The starting design was a 73-residue helical minibinder that lay across a β-sheet of its target, a DUF4252 domain-containing protein from Fusobacterium.

Target sequence: MRLLKFLFIFLLFANVSYSNIEDNVNTNKIIKNKYKITEMTDNYLKAEKINVISKKSIVKNILINNFPYESFLDLKKEYQGIANNDIEIKVDENDSFLVKKYMDLDGGTYTRIYNVFYYKNSILFSITCVVVSLDKNENIDLSQNEELKLLNELKSFYK

Starting binder sequence: MEEEKRKIRKSLLKILDKIEKKNPPAAKELKEGVNEKDDEEEIKKILSKFSAKQMEPHEASILRALVALLEER

The two are predicted to dock like this:
């Protein structure tokens, strides 16, 4: 009896890992958008893009992995539970979620963090975008149009 | 210049203090590297030894962003 319950749980986890990254992710589009793929397996893909302009650095880290839909709902619920003046939900749609976080570090650097999510076909596409500046007067906030552009870029990686 | 490098190193130490609560030995090694080494390549080598389990994804991205700023100085 316990073996049958264990097999049932195993079958549920097997269903979760059903989607193949190579079949559902446009890796050529990721590379064409100037990301460097740093890890790739059947179950996940990681990529990175770094730009430095004067006193500002922008780092975008992509993680694409198999993900249960209920876990995506739990992820959204967790952010909704901690949202405040320093953690702003900018996009909340059935398949898309974007959170902006403020983090200024003692030492004289100014930081904005954008966590962007797109869910499709049992795969979670995510970008962590970090903007760091040495100058408090430099604009490090993405405009609404730039936020949507980031989300649309992420959506374009679905094949 | 040198003031900008100092700001970057101070910010690196602050984020590493936050990570140290989770994994003291690995964070201590990075903090010593930041204080003792002026070579950005050595800091990058030390950071590349960090596993994803030792820090939150946003913490890793901030470290990468600060190192990138330091390299351009």
């Amino acid at each position: 009896m316990r073996l049958l319950k264990f097999l049932f749980i195993f079958l549920l986890f097997a269903n979760v890992s059903y989607s193949n990254i190579e079949d559902n992710v446009n890796t050529n589009k990721i590379i064409k958008n100037k990301y460097k793929i740093t890890e790739m397996t059947d179950n996940y893909l990681k990529a990175e893009k770094i730009n430095v302009i004067s006193k500002k650095s922008i780092v975008k880290n992509i993680l694409i992995n198999n993900f249960p839909y209920e876990s995506f709902l739990d992820l959204k619920k967790e952010y909704q539970g901690i949202a405040n003046n320093d953690i702003e939900i900018k996009v909340d749609e059935n398949d898309s979620f974007l959170v902006k976080k403020y983090m200024d570090l003692d030492g004289g650097t100014y930081t904005r963090i954008y966590n962007v999510f797109y869910y499709k076909n049992s795969i979670l596409f995510s970008i962590t975008c970090v903007v760091v500046s040495l100058d408090k007067n430099e604009n490090i906030d993405l405009s609404q149009n730039e936020e949507l552009k980031l989300l649309n870029e992420l959506k374009s990686f679905y094949k | 210049m040198e003031e900008e490098k100092r700001k970057i190193r101070k910010s690196l130490l602050k984020i590493l203090d936050k990570i140290e609560k989770k994994n003291p030995p690995a964070a201590k090694e990075l903090k010593e590297g930041v204080n003792e080494k002026d070579d950005e390549e050595e800091i990058k080598k030390i950071l590349s030894k960090f596993s994803a389990k030792q820090m939150e994804p946003h913490e890793a991205s901030i470290l990468r962003a600060l190192v990138a700023l330091l390299e351009e100085r």

All structures here were predicted, and the changes in binding were computed from them rather than measured.

The binder's helix 4 ran along the sheet, with H58, I62, A65 and L69 covering a largely hydrophobic stretch that included target I113, V130, V59 and V132. Beside them, binder S61 hydrogen-bonded to target N61, and binder R64 paired with target E48. On helix 1, S11 hydrogen-bonded to target T109, I8 leaned on target L134, and E4 formed a salt bridge with target K55. Each mutant was made from, and compared with, the best design so far, called the parent. Mutations always refer to the binder.

S11I/S61T scored far below the starting design, which remained the parent. Both serines had made hydrogen bonds, to target T109 and N61 respectively. Isoleucine has no hydroxyl, and both replacements are β-branched, so lost bonding or crowding is plausible. The mutant could not be placed reliably on the target, however, which left the cause open.

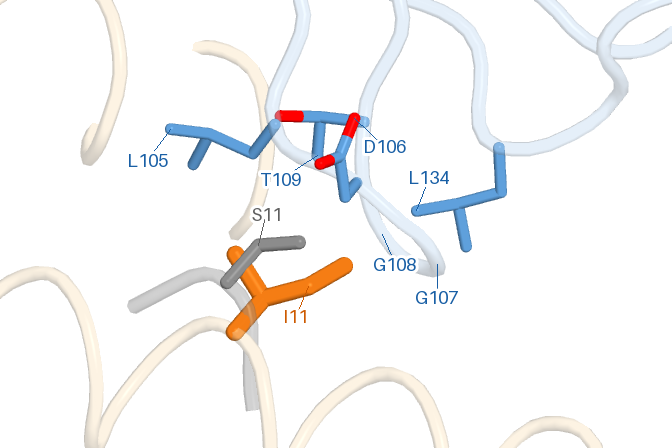
S11I beside target L105, G107 and T109, with the old side chain in gray, the new one in orange and target residues in blue. Only one of the repeated predictions is pictured each time, with dashes for its possible hydrogen bonds; the text goes by what most predictions agree on, which may be fewer bonds.

H58E/R64Q was predicted to boost binding and became the parent. Glutamate at 58 kept the histidine's contact with target I113 and added a salt bridge to target K101. Glutamine at 64 stayed against target V59 and exchanged the salt bridge for hydrogen bonds to target E48 and N61. Both seemed to suit their polar neighbours, and either could have supplied the gain.

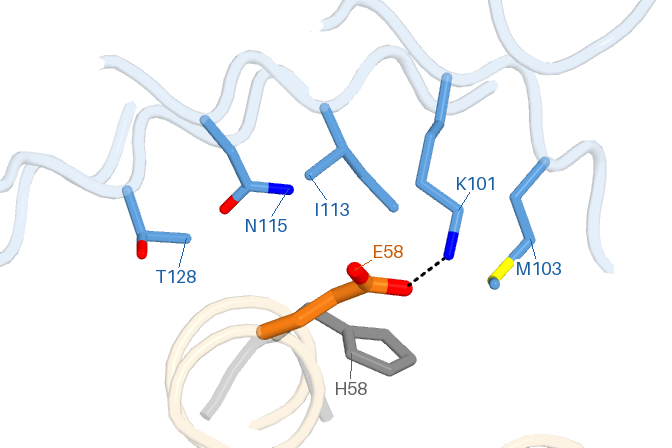
H58E among target K101, I113 and N115.

K22R/M55V scored about level with the parent and was not kept. Neither position held a steady contact with the target before or after. Binder I15 picked up a contact with target L105, with no evident net benefit.

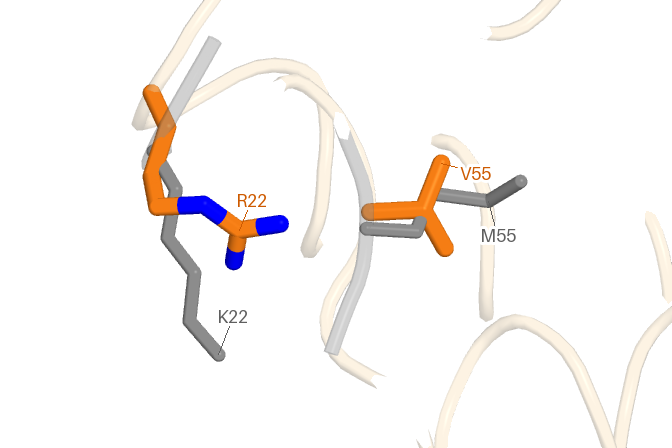
K22R and M55V, with no target residue near enough to draw.

S11D/E58P was a poorer predicted binder. Aspartate at 11 kept the hydrogen bond to target T109 and added bonds to the target backbone from G107 to T109, but it brought a negative charge close to target D106. Proline at 58 lost the salt bridge to target K101 and only grazed the sheet. Charge repulsion, the missing ion pair or proline's effect on the helix may have outweighed the new bonds.

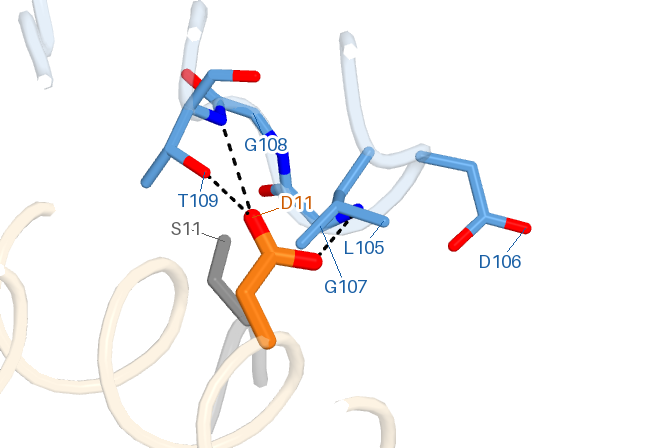
S11D beside the target segment from L105 to T109.

E58A/A65L/L69K was predicted to diminish binding sharply, and no dependable bound arrangement emerged. The mutations removed the partner of target K101, added bulk where alanine had sat close against target S57, V59 and V132, and put a positive charge where leucine had touched target K55, K56 and V132. Any of these could have been damaging.

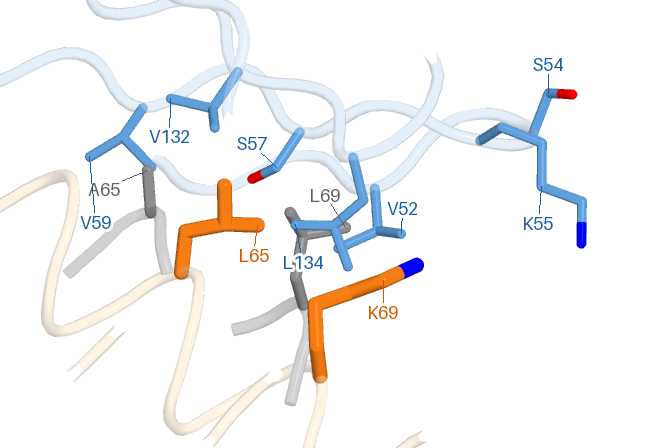
L69K and A65L near target K55, S57, V59 and V132.

K22R/S61A/L66Y scored above the parent and replaced it. Leucine at 66 had rested on target T109, whereas tyrosine also reached target M103 and V132 and hydrogen-bonded to target T109 and T111. Alanine at 61 gave up the bond to target N61 and settled against target T128, while binder R22 stayed out of the interface. Binder I15 also gained contacts with target M103 and L105. The ring's broader coverage is an attractive explanation, though this mutant did not isolate it.

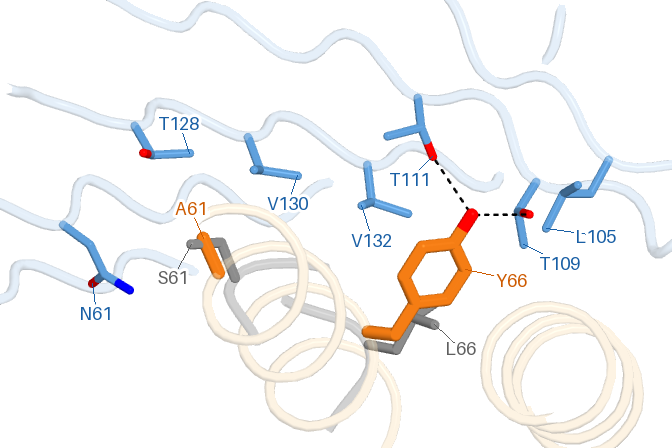
L66Y and S61A with target N61, T109, T111, T128 and V132.

N23V/P25E/S51A was a better predicted binder, and all three mutations were carried forward. Binder S51 had only brushed target K46, and none of the new side chains made a steady contact with the target. The contacts did not explain the gain, although an effect on the binder's own fold is possible.

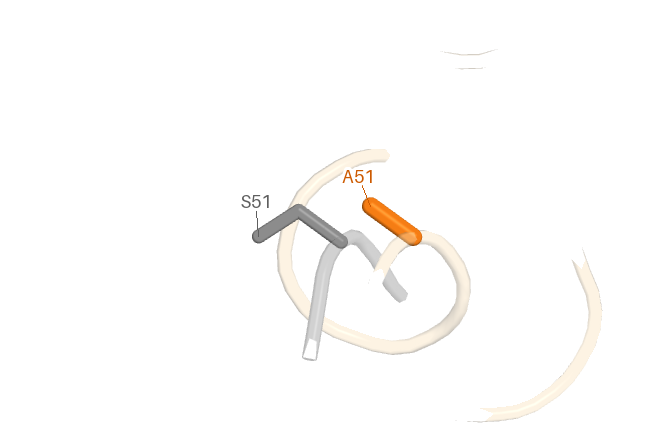
S51A, with no target residue within drawing range.

A61L/E72V scored below the parent. Leucine at 61 extended from the alanine's contact with target T128 to target V59, N61 and V130, while position 72 stayed on target V52. Meanwhile, binder E4 lost its salt bridge to target K55, and binder I15 left target M103. The larger residue may have shifted the binder, gaining local contact at the expense of the wider fit.

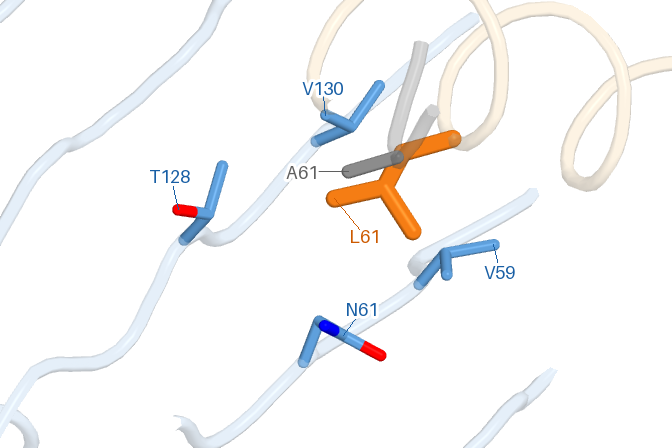
A61L facing target V59, N61, T128 and V130.

K7Y/Y66I/E72R was a much poorer predicted binder. Isoleucine at 66 touched only target T109, without the tyrosine's reach or hydrogen bonds. The new tyrosine at 7 lay against target G107 and L134 and bonded to the latter's backbone, but nearby binder E4 and S11 lost their salt bridge and hydrogen bond, respectively. Position 72 still met target V52. Losing the ring at 66 and disturbing helix 1 could both have contributed.

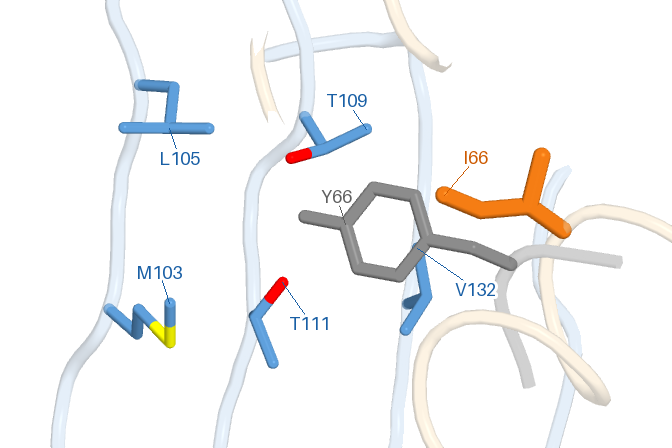
Y66I over target M103, T109, T111 and V132.

I15V/E72N left predicted binding essentially unchanged, so the parent stayed. The shorter valine only just reached target M103 and L105, and asparagine at 72 kept the contact with target V52. This suggested some tolerance for looser packing at 15 and for losing the charge at 72.

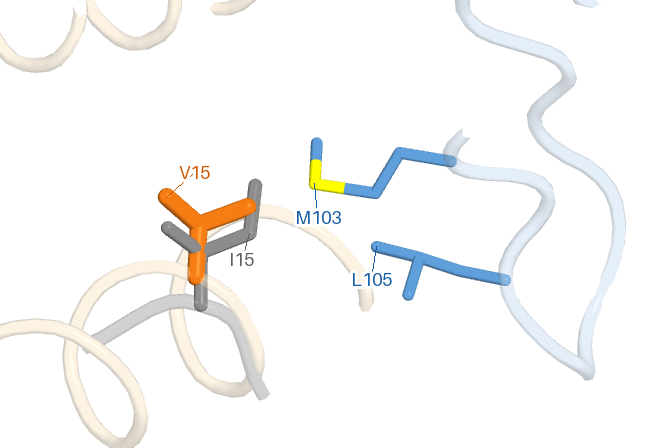
I15V next to target M103 and L105.

E58A/L69Y scored far below the parent and yielded no trustworthy model of the complex. Alanine could replace neither the glutamate's salt bridge to target K101 nor its hydrogen bond to target N115. Tyrosine may also have been too large for the leucine's place among target K55, K56, S57, V132 and L134. As with L69K, the accompanying E58A prevented blame from falling on either position alone.

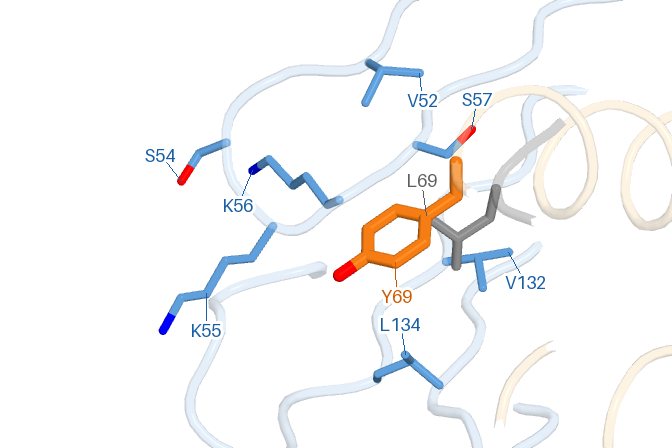
L69Y among target K55, K56, S57, V132 and L134.

A65N/Y66L was predicted to diminish binding. Asparagine at 65 hydrogen-bonded to target S57 and the backbone of target V130, but leucine at 66 made only glancing contact, and binder I15 came away from target M103 and L105. The new polar bonds apparently could not make up for the lost packing, and burying an amide among valines may have carried its own cost.

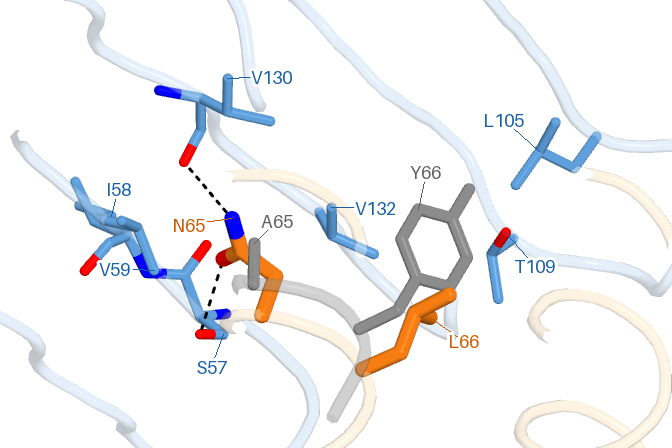
A65N and Y66L near target S57, V59, T109, V130 and V132.

E4D/I43L scored above the parent and took its place. Aspartate at 4 kept the glutamate's salt bridge to target K55 and its contact with target L134, while position 43, in helix 3, remained off the interface. Binder L69 lost touch with target L134, as did binder E72 with target V52. These contacts gave no clear reason for the improvement.

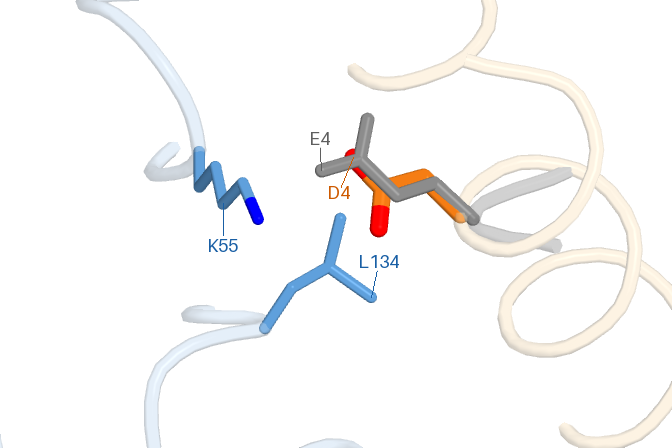
E4D beside target K55 and L134.

K18I/M55V was a poorer predicted binder. Lysine at 18 had skimmed target L105, and neither new residue engaged the target steadily. Binder L69 and E72 regained their contacts with target L134 and V52, so the interface offered little to explain the drop.

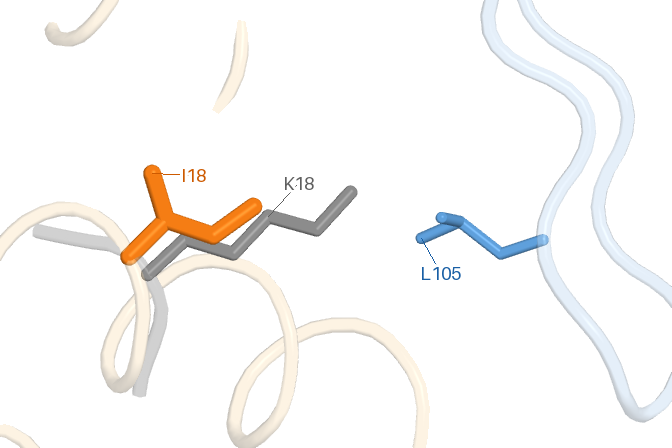
K18I near target L105.

Y66F/R73Q scored on a par with the parent and was not adopted. Phenylalanine at 66 still covered target M103, T109 and V132 but lacked the hydrogen bonds to target T109 and T111. Position 73 moved from target V52 to target L134 and bonded to the backbone of target S54. The ring therefore seemed to matter more than its hydroxyl, unless the glutamine was offsetting a loss.

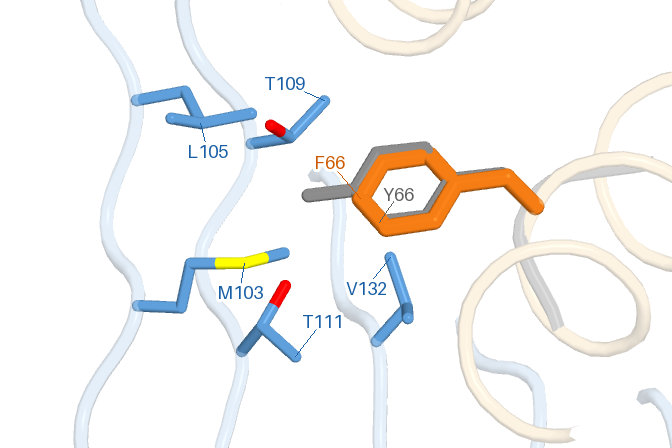
Y66F against target M103, T109, T111 and V132.

A26E/D39S/M55V was predicted to diminish binding. None of these positions, in helix 2 and the loops, had a steady partner on the target in either design. Any effect was presumably indirect, perhaps through the binder's shape.

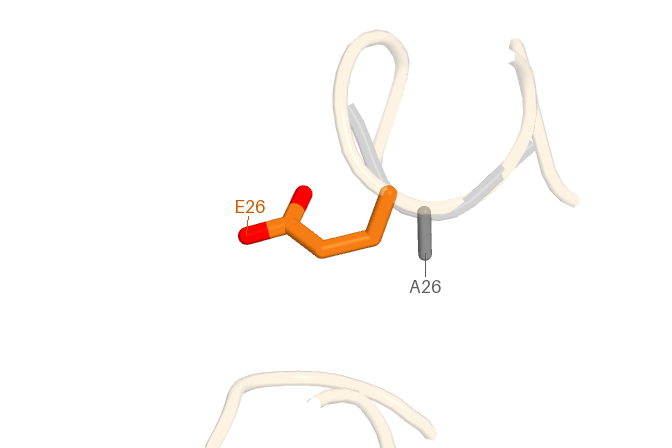
A26E, with no target residue close enough to show.

E32K/I46L/M55V scored below the parent. These positions also lay outside the interface, and the contacts did not account for the result. M55V had now appeared in three poorer mutants, which made it suspect, but its earlier pairing with K22R had been neutral.

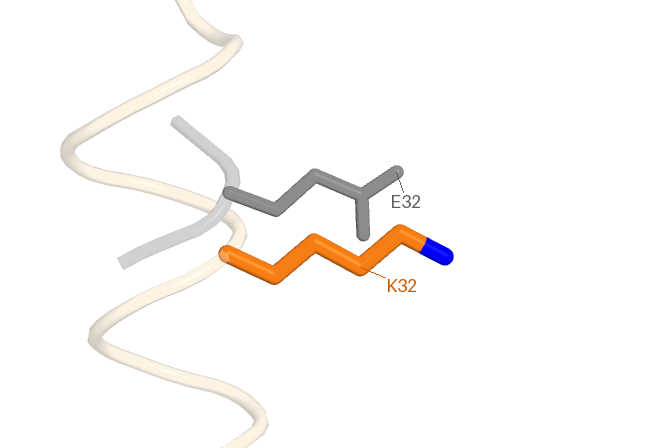
E32K, with no target residue near enough to appear.

E58Y/Y66L/R73Q was a far poorer predicted binder. Tyrosine at 58 stayed on target I113 but lost the polar links to target K101 and N115, and leucine at 66 retained only target T109. Glutamine at 73 made the same contacts as in the neutral Y66F/R73Q mutant, which pointed to positions 58 and 66 as the likelier causes.

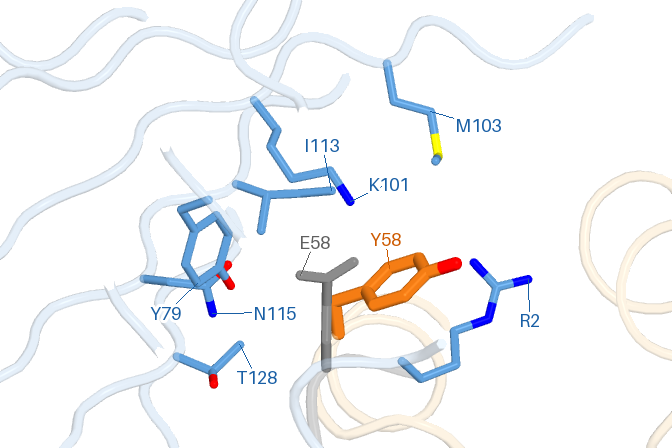
E58Y among target K101, M103, I113 and N115.

K7E/I15K/Y66I was predicted to diminish binding. Position 15 traded hydrophobic contact with target M103 and L105 for a salt bridge and a backbone hydrogen bond to target D106. Glutamate at 7 scarcely reached target L134, and isoleucine at 66 again met only target T109. Binder K18 also paired with target D106, but binder D4 lost target K55 and L134, and binder S11 lost its bond to target T109. The new ion pairs seemed an inadequate substitute for what was given up.

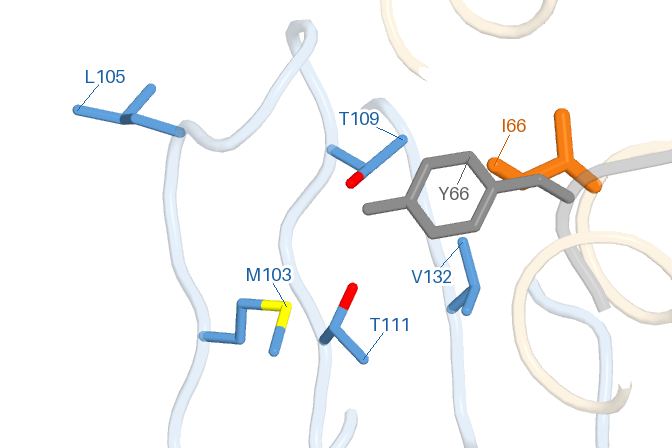
Y66I beside target M103, L105, T109 and V132.

The best design overall was the parent established by E4D/I43L. It carried E4D/K22R/N23V/P25E/I43L/S51A/H58E/S61A/R64Q/L66Y, scored far above the starting design and had a confidently predicted interface.

Final binder sequence: MEEDKRKIRKSLLKILDKIEKRVPEAAKELKEGVNEKDDEEELKKILSKFAAKQMEPEEAAILQAYVALLEER

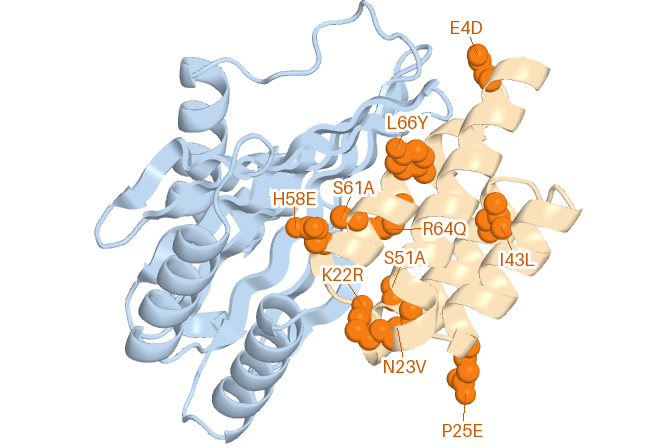
The final complex, with the target in pale blue, the binder in pale orange and the side chains that differ from the start as orange spheres.

Against this target, the predictions favored a helix lying close to the sheet, with small residues at binder positions 61 and 65, aliphatic ones at 62 and 69, and an aromatic ring at 66 spanning target M103, T109 and V132. They favored polar partners around that core: glutamate at 58 for target K101 and N115, and glutamine at 64 for target E48 and N61. On helix 1, the preferred design had an acid at 4 for target K55, serine at 11 for target T109, and hydrophobic residues at 8 for target L134 and at 15 for target M103 and L105.

The predictions went against mutants that replaced the ring at 66 with an aliphatic side chain, removed the acid at 58, enlarged 11, 61 or 65, or put lysine or tyrosine at 69. Because the mutations came in groups, these are patterns and not isolated effects. Extra contacts alone were a poor guide, since several mutants gained hydrogen bonds or salt bridges and still scored lower when the established packing or charge pairing was lost.